The target is a YkgJ family cysteine cluster protein from Desulfurella, or possibly one domain of it: MCKKHLDFSYSFDDSYCKICKGYCCRGDGYVFLTQSDIEDIAAYLNLEKEQFLQTYTGKFYDKVTLANIKVNGEYTCCFLDKEGLCEIYPKRPIQCRTFPFWESMKNFSLEDLNQLCPAILKK

The starting binder is an antibody Fv: VH: EVQLVQSGAEVKKPGESLKISCKGSGYGFLFSIDGWVRQMPGKGLEWMGFIWPDDSLTNYAPSFQGQVTISADKSISTAYLQWSSLKASDTAMYYCARLDFISSRFAGWSWGQGTLVTVSS VL: DIQMTQSPSSLSASVGDRVTITCRASQSIDSRLAWYQQKPGKAPKLLIYAASRLQSGVPSRFSGSGSGTDFTLTISSLQPEDFATYYCQQYYTSNFTFGQGTKVEIK

Structure prediction before any mutation:
């Protein structure tokens, strides 16, 4: 579905995610977890908070992140499934839910935006 | 293209205080890192440290721990580098750099234009 | 802390030459390495991240390779505008150390 935000000149169409095979979930970046993210995802998975932290998280210095695994030499989010889709999409971290509507990206060209995510479209 | 705009060049005397700034258009998800890099005249790049603007947690390179203060005001998307008492050896170009994260992908660093600090008697 | 050692410290080459710069980490940093170009009087410009991924807008003559401790930046056909100093930087640990730099001069 095409998502829009009033303060942005572009939209986001998540139907492209099936085609791109999780482009945003691959690489050496990090998905940071808020306390609410930890609680919501653990509940969604029917896990105790500690079990979720032990199994599905790592750290970047002093911040909790989703775990990454190596697939063919590339770091990949632990929740990216074989189909290239997010296993926890309904409860994905706020970092993933708010992307690409971040203040720092308002003035990016569409070309630069598409380098980050092909699902970003002109309104 | 995030643009980081640093405050202007400074000419100071030893013992004076100084606070320089780096302003951007906004933070990505508020888990962005604001870092500082020193380049002494004719020398290479030196990492100084960073701040998480979200919770103001800092991390300093060992040689800069206790020598400078890194801070941020996330409400105006601005990071700061501060000296309580400048030394002649603080004469250098200072760059800010901002790293945004995009899910598991690395979004890369944006750099400010630099602030020249000259400290001489 | 992780020490980053670049080689050579400087080099001279002709337009069209293939130029190779190496960077060695004192311990494994996986692929968490970036390469920068800095021209006199300018801020550093990111060329390569994740050891081998080309930053948007960077010419394809630039490439990176390596993992673990040994990394290479290659310019396949040196151009006059490639006169600059090149730095590697690790971001595996929170002290994002740079190499000492490699100055590339055009003959």
């Amino acid at each position: 579905m095409c998502k829009k935000h009033l303060d942005f000149s572009y939209s986001f169409d998540d139907s492209y995610c099936k085609i791109c095979k999780g482009y945003c979930c691959r690489g050496d970046g990090y998905v940071f977890l808020t306390q609410s993210d930890i609680e919501d995802i653990a509940a969604y998975l029917n896990l105790e908070k500690e079990q979720f932290l032990q199994t599905y998280t790592g750290k970047f210095y002093d911040k909790v992140t989703l775990a990454n695994i190596k697939v063919n030499g590339e770091y990949t989010c632990c929740f990216l499934d074989k189909e290239g889709l997010c296993e926890i999409y309904p409860k994905r971290p706020i970092q993933c839910r708010t992307f690409p509507f971040w203040e720092s990206m308002k003035n990016f060209s569409l070309e630069d935006l598409n380098q980050l995510c092909p699902a970003i479209l002109k309104k | 293209e995030v643009q980081l705009v640093q405050s202007g060049a400074e000419v100071k005397k030893p013992g004076e205080s100084l606070k320089i700034s780096c302003k951007g258009s906004g933070y990505g998800f508020l888990f962005s890192i604001d870092g500082w890099v020193r380049q002494m005249p004719g020398k290479g790049l030196e990492w100084m440290g960073f701040i998480w603007p979200d919770d103001s947690l800092t991390n300093y390179a060992p040689s800069f721990q206790g020598q400078v203060t890194i801070s941020a005001d996330k409400s105006i998307s601005t990071a700061y580098l501060q000296w309580s008492s400048l030394k002649a050896s603080d004469t250098a170009m200072y760059y800010c750099a901002r790293l945004d994260f995009i899910s598991s992908r690395f979004a890369g660093w944006s750099w400010g234009q630099g602030t020249l600090v000259t400290v001489s008697s | 802390d992780i020490q980053m050692t670049q080689s050579p410290s400087s080099l001279s080459a002709s337009v069209g030459d293939r130029v190779t710069i190496t960077c060695r980490a004192s311990q494994s940093i996986d692929s968490r390495l970036a390469w920068y170009q800095q021209k006199p009087g300018k801020a550093p410009k990111l060329l390569i991240y994740a050891a081998s991924r080309l930053q948007s807008g960077v010419p394809s003559r630039f490439s990176g390779s390596g993992s673990g401790t040994d990394f290479t930046l290659t310019i396949s056909s040196l151009q006059p505008e490639d006169f600059a100093t090149y730095y590697c930087q690790q971001y595996y640990t929170s002290n994002f150390t740079f190499g000492q730099g490699t100055k590339v001069e055009i003959k």

The site takes in a cysteine-bearing helix and loop (Tyr23 to Phe32), a strand and loop (Phe60 to Lys63), a patch near Tyr75, and a largely nonpolar surface around Phe99 and Trp102. Binder residues carry H: for the heavy chain or L: for the light, target residues have no prefix, and numbering is sequential along each chain. Every structure and outcome here is a model's prediction, not an experimental result. Each mutant is made from, and compared with, the best design so far, called the template.

In CDR-H3, H:Asp100 grazes Ser104, while H:Ser104 lies against Cys25 and makes backbone hydrogen bonds with Cys24 and Gly29. Is H:p.Asp100Met + H:p.Ser104Pro predicted to lose affinity?

No, it is predicted to gain affinity, and it becomes the template. The binder shifts, with H:Pro104 resting on Cys24 and Phe99 and its backbone bonding to Gln95. H:Met100 still only grazes Ser104, but H:Phe101 now reaches Gln95 and Trp102. Removing a charge or stiffening the loop could help, though neither change is tested alone.

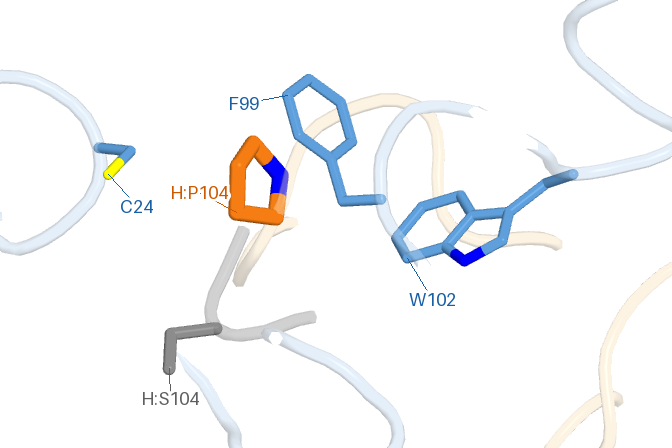
H:p.Ser104Pro near Cys24, Phe99 and Trp102, with the old binder laid onto the new pose; old side chains are gray, new ones orange and target residues blue. Throughout, dashed lines are the polar contacts of just the one model drawn; the text follows the consensus of the predictions, so the two can differ.

L:Tyr92, in CDR-L3, brushes Tyr30 and Phe60. Is L:p.Tyr92Arg expected to keep, gain or lose binding?

It is likely to gain binding, and is carried forward. The arginine only skims Phe60. Elsewhere, L:Ser56 gains a hydrogen bond to Asp112 while L:Ser31 leaves Asp28 and Tyr75. These contacts do not explain the gain.

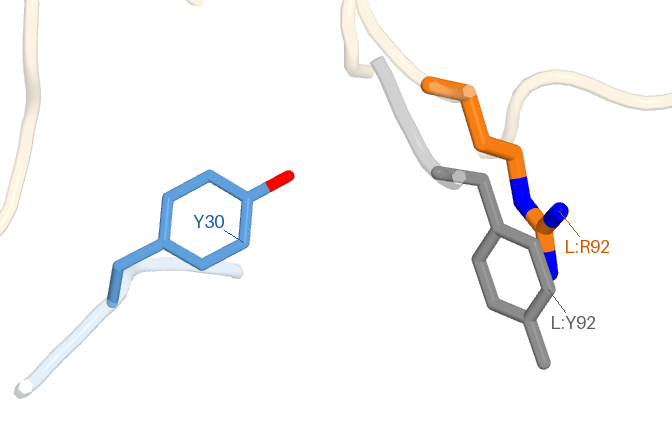
L:p.Tyr92Arg, shown with Tyr30.

H:Phe101, in CDR-H3, nestles among Tyr30, Phe32, Gln95 and Trp102. Going by the prediction, would you regret ordering H:p.Phe101Tyr?

Probably, since predicted binding gets far worse. The tyrosine has only slight contact with Trp102 and Ser104, and nearby H:Arg105 and H:Phe106 lose contacts too. The mostly aromatic pocket seems to have no room or partner for an added hydroxyl.

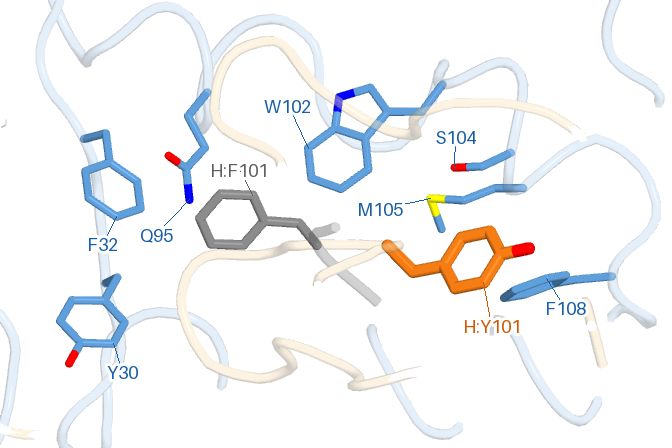
H:p.Phe101Tyr with Tyr30, Phe32, Gln95, Trp102 and their neighbors.

In the same loop, H:Ser103 touches Leu116, and H:Phe106 lies along Gly27, Asp28 and Gly29. How does H:p.Ser103Pro + H:p.Phe106Leu compare with the template in predicted affinity?

It outperforms the template and replaces it. H:Pro103 settles against Phe99, Trp102, Met105, Phe108 and Leu116, a nonpolar surface suited to its ring. H:Leu106 stays on Gly27 and Asp28, and the backbone of H:Thr58 gains a hydrogen bond to Tyr61. Either change could be responsible.

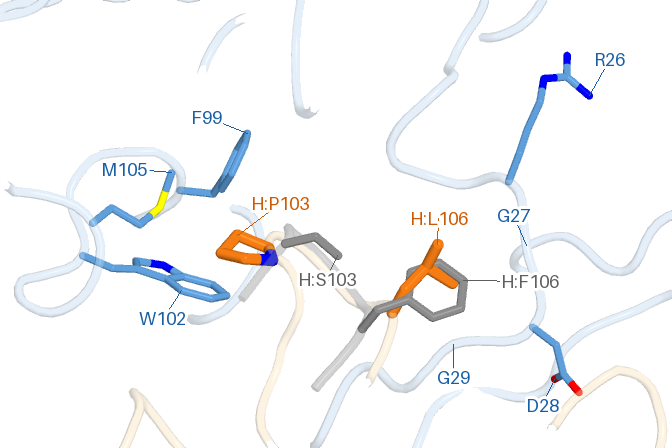
H:p.Ser103Pro + H:p.Phe106Leu with Arg26 to Gly29, Phe99, Trp102 and Met105.

H:Ile33, in CDR-H1, leans on Phe60. In what direction, if any, would H:p.Ile33Tyr move predicted binding?

Downward, so the template stays. The tyrosine still meets Phe60, but H:Phe31 and H:Trp52 both lose hold of that residue. The larger ring probably crowds out its neighbors.

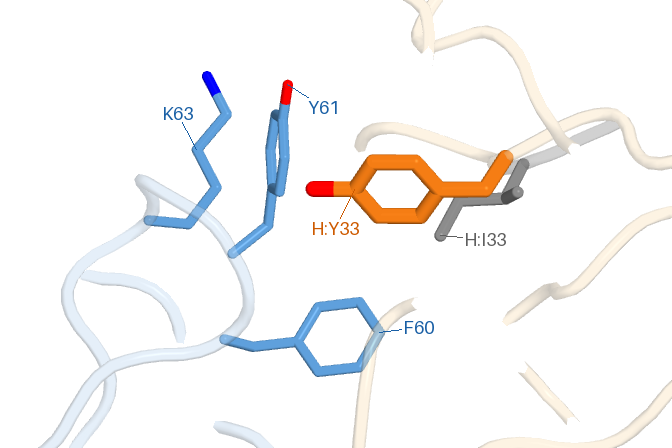
H:p.Ile33Tyr with Phe60, Tyr61 and Lys63.

H:Leu57, in CDR-H2, rests on Tyr61, while L:Thr93, in CDR-L3, has no lasting contact with the target. Does computed binding rise after H:p.Leu57His + L:p.Thr93Tyr?

No, it stays about flat, and the changes are not kept. H:His57 preserves the contact with Tyr61 and adds a hydrogen bond to it, while L:Tyr93 finds no steady partner. Both positions appear tolerant, and an extra hydrogen bond need not bring a gain.

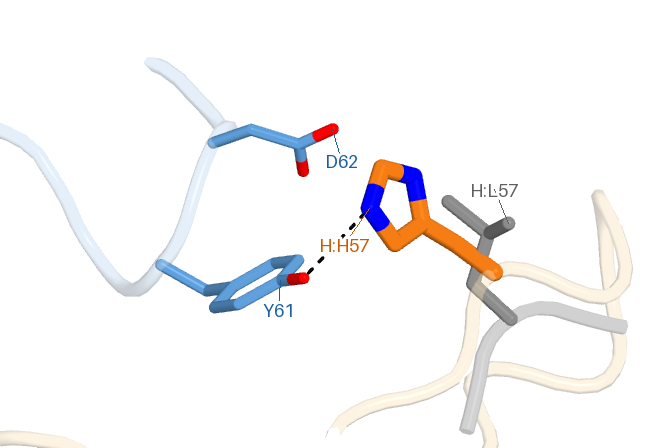
H:p.Leu57His with Tyr61 and Asp62.

H:Trp52, in CDR-H2, spans Phe60, Tyr61 and Lys63. L:Asp30, in CDR-L1, touches and hydrogen-bonds to Tyr75, close to the like-charged Asp28. Is H:p.Trp52Arg + L:p.Asp30Glu predicted to lose affinity?

Yes, predicted affinity falls. H:Arg52 forms a salt bridge with Asp62, but gives up the aromatic contacts and sits against the positive Lys63, which loses its salt bridge to H:Asp55. L:Glu30 still touches Tyr75 but no longer bonds to it. The new charge pair apparently cannot offset these losses, and either change may contribute.

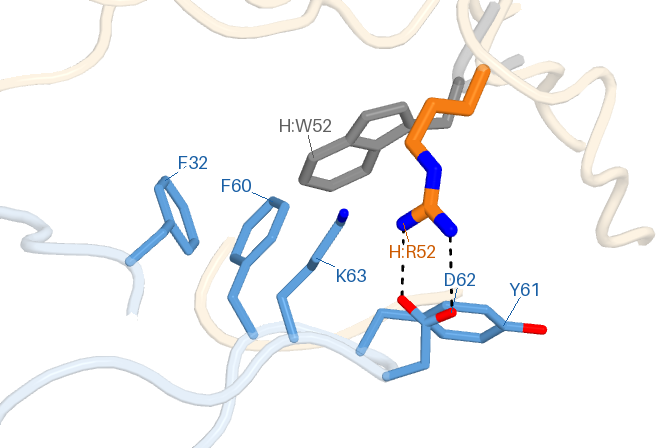
H:p.Trp52Arg with Phe32 and Phe60 to Lys63.

H:Ala107, in CDR-H3, sits against Tyr30. Should H:p.Ala107Gly be expected to keep, gain or lose binding?

It is likely to lose binding, by a wide margin. The glycine makes no steady contact, the binder moves, and H:Phe31 leaves Tyr30 and Phe60. The missing methyl group may both fill space beside Tyr30 and limit the loop's flexibility.

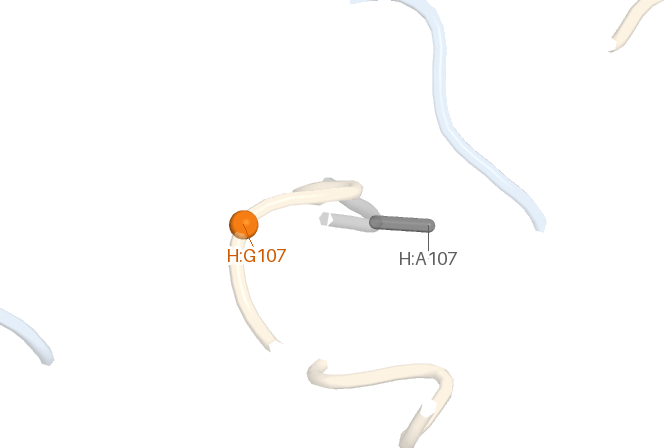
H:p.Ala107Gly, with the old binder laid onto the new pose and no target residue close enough to be drawn.

H:Pro104 contacts Cys24, Phe99 and Gln95. L:Arg32, in CDR-L1, forms a salt bridge with Asp28 and hydrogen-bonds to Tyr30 and the Gly29 backbone. Would the prediction make you regret ordering H:p.Pro104Leu + L:p.Arg32Leu?

Probably, as modelled binding is much weaker. In a shifted pose, H:Leu104 meets Cys25, Arg26, Tyr30, Val31 and Cys77 and makes backbone bonds with Asp28 and Gly29. L:Leu32 touches Phe60 and cannot supply the arginine's polar bonds. Lost bonds and a displaced loop are both plausible causes.

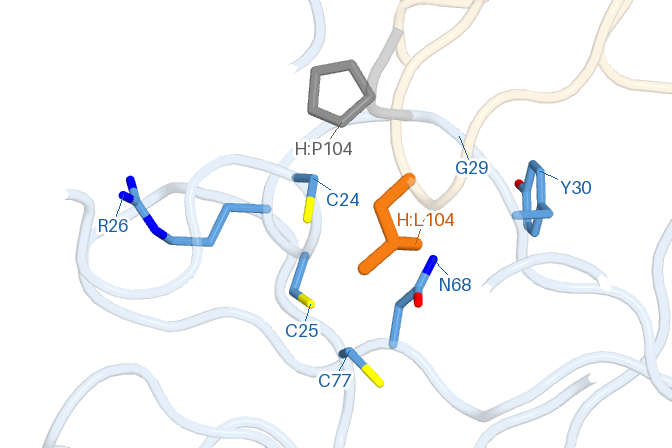
H:p.Pro104Leu with Cys24 to Arg26, Gly29, Tyr30, Asn68 and Cys77, the old binder laid onto the new pose.

H:Arg105, in CDR-H3, hydrogen-bonds to Asn68 and the backbone of Cys25, Arg26 and Gly27, and pairs its own backbone with that of Tyr30. H:Leu106 covers Gly27 and Asp28. How does the predicted affinity of H:p.Arg105Lys + H:p.Leu106Gln compare with the template's?

It falls far short. The binder shifts, leaving H:Lys105 just brushing Gly29, and H:Gln106 brushing Asp28 and Gly29. Lysine keeps the charge but probably cannot reproduce the spread of hydrogen bonds from arginine's guanidinium group. The glutamine may also play a part.

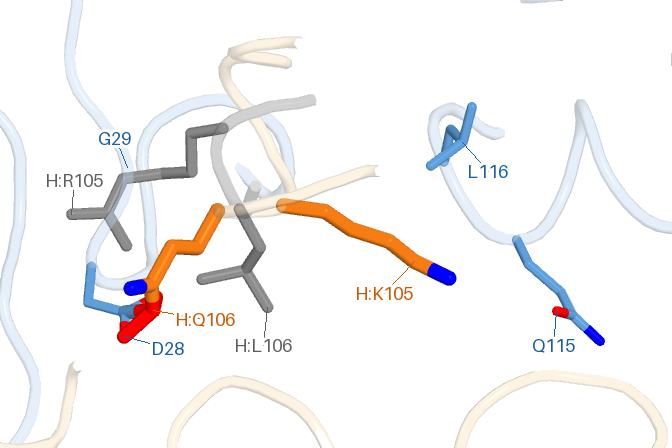
H:p.Arg105Lys + H:p.Leu106Gln with Asp28, Gly29, Gln115 and Leu116, the old binder laid onto the new pose.

H:Phe101 occupies the pocket by Phe32 and Trp102, while H:Arg105, besides its hydrogen bonds, lies against Cys25, Gly29, Val31 and Cys77. Which way, if any, would H:p.Phe101Leu + H:p.Arg105Tyr move predicted binding?

Sharply downward. No reliable arrangement of the complex emerges, so new contacts cannot be described. Losing both an aromatic ring and a versatile hydrogen-bond donor may leave the loop unanchored.

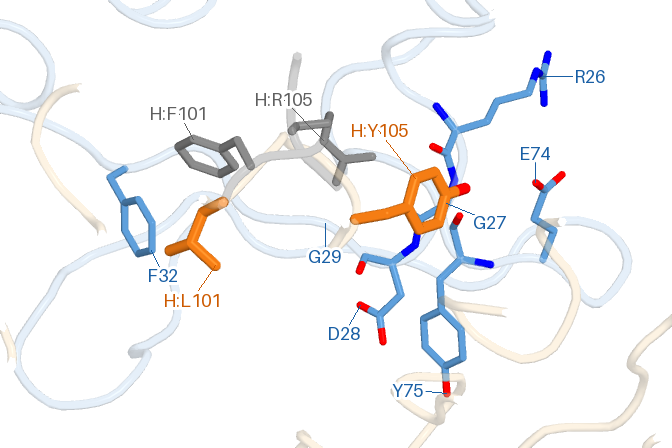
H:p.Phe101Leu + H:p.Arg105Tyr with Arg26 to Gly29, Phe32, Glu74 and Tyr75, the mutant laid onto the template's pose.

H:Pro104 fits against Cys24 and Phe99, its backbone bonded to Gln95. Does predicted binding rise after H:p.Pro104Val?

No, it falls steeply. The pose changes, and the valine only skims Cys24 to Gly27, without the Phe99 contact or the Gln95 bond. A branched side chain seems to suit this spot poorly, which may also apply to the earlier leucine.

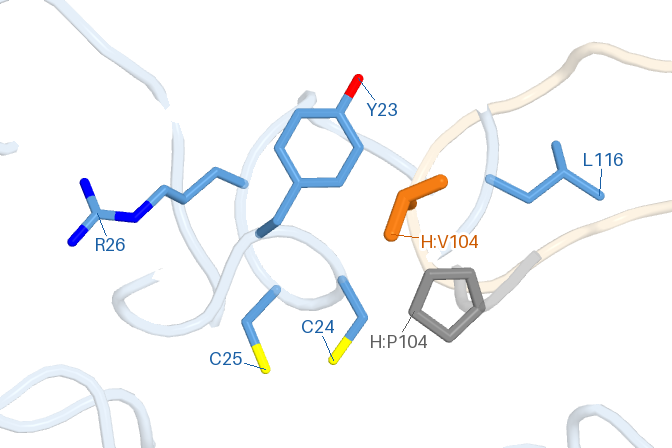
H:p.Pro104Val with Tyr23 to Arg26 and Leu116, the old binder laid onto the new pose.

H:Pro103 covers the nonpolar surface around Trp102 and Met105, and H:Pro104 adjoins Cys24, Phe99 and Gln95. Is H:p.Pro103Ser + H:p.Pro104Ser predicted to lose affinity?

No, predicted affinity is about preserved, and the template stays. H:Ser103 touches that surface only lightly, but H:Ser104 keeps the Phe99 contact and Gln95 bond and hydrogen-bonds to the Cys24 backbone. The prolines therefore look dispensable here, with compactness perhaps mattering more than rigidity. Their original partners, H:Met100 and H:Leu106, may account for much of the earlier gains.

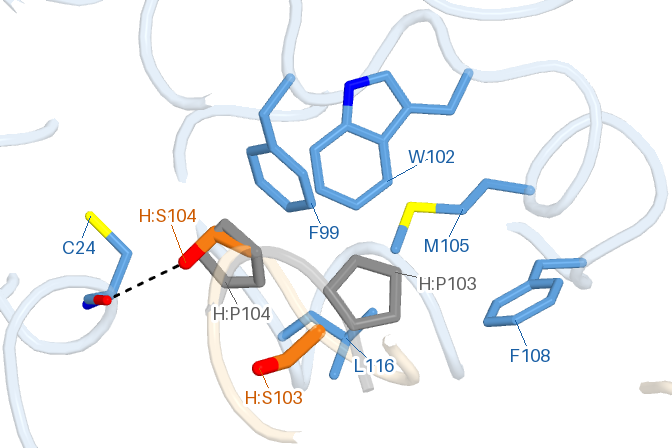
H:p.Pro103Ser + H:p.Pro104Ser with Cys24, Phe99, Trp102, Met105, Phe108 and Leu116.

L:Arg32 engages Asp28, Gly29 and Tyr30, and L:Phe96, in CDR-L3, rests on Phe60. Is L:p.Arg32Glu + L:p.Phe96Leu expected to keep, gain or lose binding?

It is likely to lose a great deal of binding. The binder shifts, L:Glu32 retains only a hydrogen bond to Tyr30, and L:Leu96 merely grazes Tyr61. An acid is a poor partner for Asp28, and both mutants lacking L:Arg32 fare badly, though each carries another change that could share the blame.

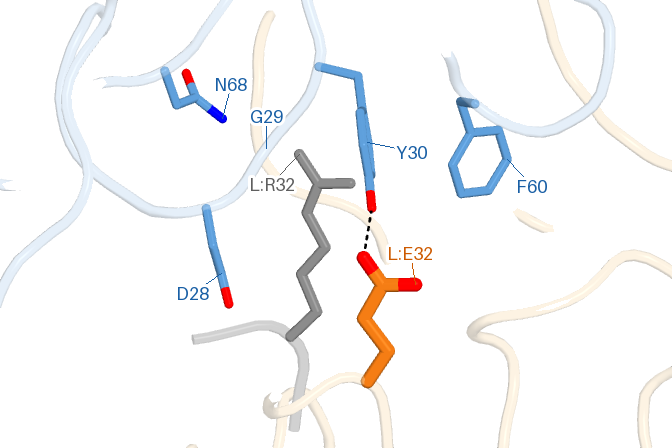
L:p.Arg32Glu with Asp28, Gly29, Tyr30, Phe60 and Asn68.

The best design overall carries H:p.Asp100Met + H:p.Ser103Pro + H:p.Ser104Pro + H:p.Phe106Leu + L:p.Tyr92Arg. It is predicted to bind far better than the starting Fv, with moderate confidence in the modelled interface.

Its sequence is: VH: EVQLVQSGAEVKKPGESLKISCKGSGYGFLFSIDGWVRQMPGKGLEWMGFIWPDDSLTNYAPSFQGQVTISADKSISTAYLQWSSLKASDTAMYYCARLMFIPPRLAGWSWGQGTLVTVSS VL: DIQMTQSPSSLSASVGDRVTITCRASQSIDSRLAWYQQKPGKAPKLLIYAASRLQSGVPSRFSGSGSGTDFTLTISSLQPEDFATYYCQQYRTSNFTFGQGTKVEIK

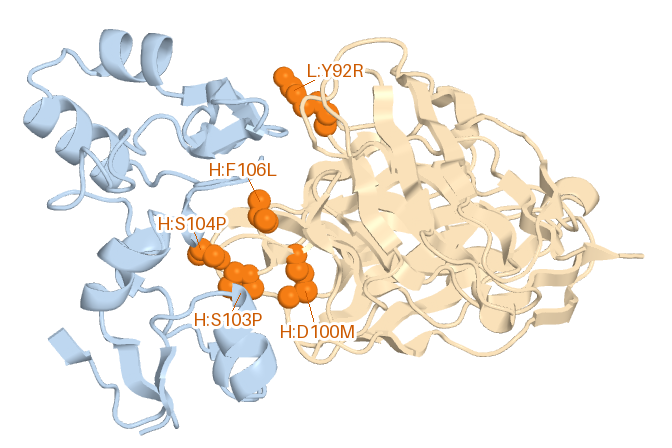
The whole final complex, with the target pale blue, the binder pale orange and side chains that differ from the start as orange spheres.

For this target, the predictions favor an interface centered on CDR-H3. The clearest preferences are phenylalanine at H:101 for the pocket by Phe32 and Trp102, alanine at H:107 against Tyr30, and a compact proline or serine at H:104, with either residue also acceptable at H:103. Paired changes suggest keeping arginine at H:105 for the backbone from Cys25 to Gly27, arginine at L:32 for Asp28, and methionine and leucine at H:100 and H:106. Around Phe60, the predictions favor isoleucine at H:33 and, less certainly, aromatic rings at H:52 and L:96. Arginine at L:92 helps for unclear reasons, while H:57 and L:93 seem to allow some freedom. They disfavor a hydroxyl on the H:101 ring, glycine at H:107, branching at H:104, a bulky ring at H:33, and combinations that remove H:Arg105 or L:Arg32.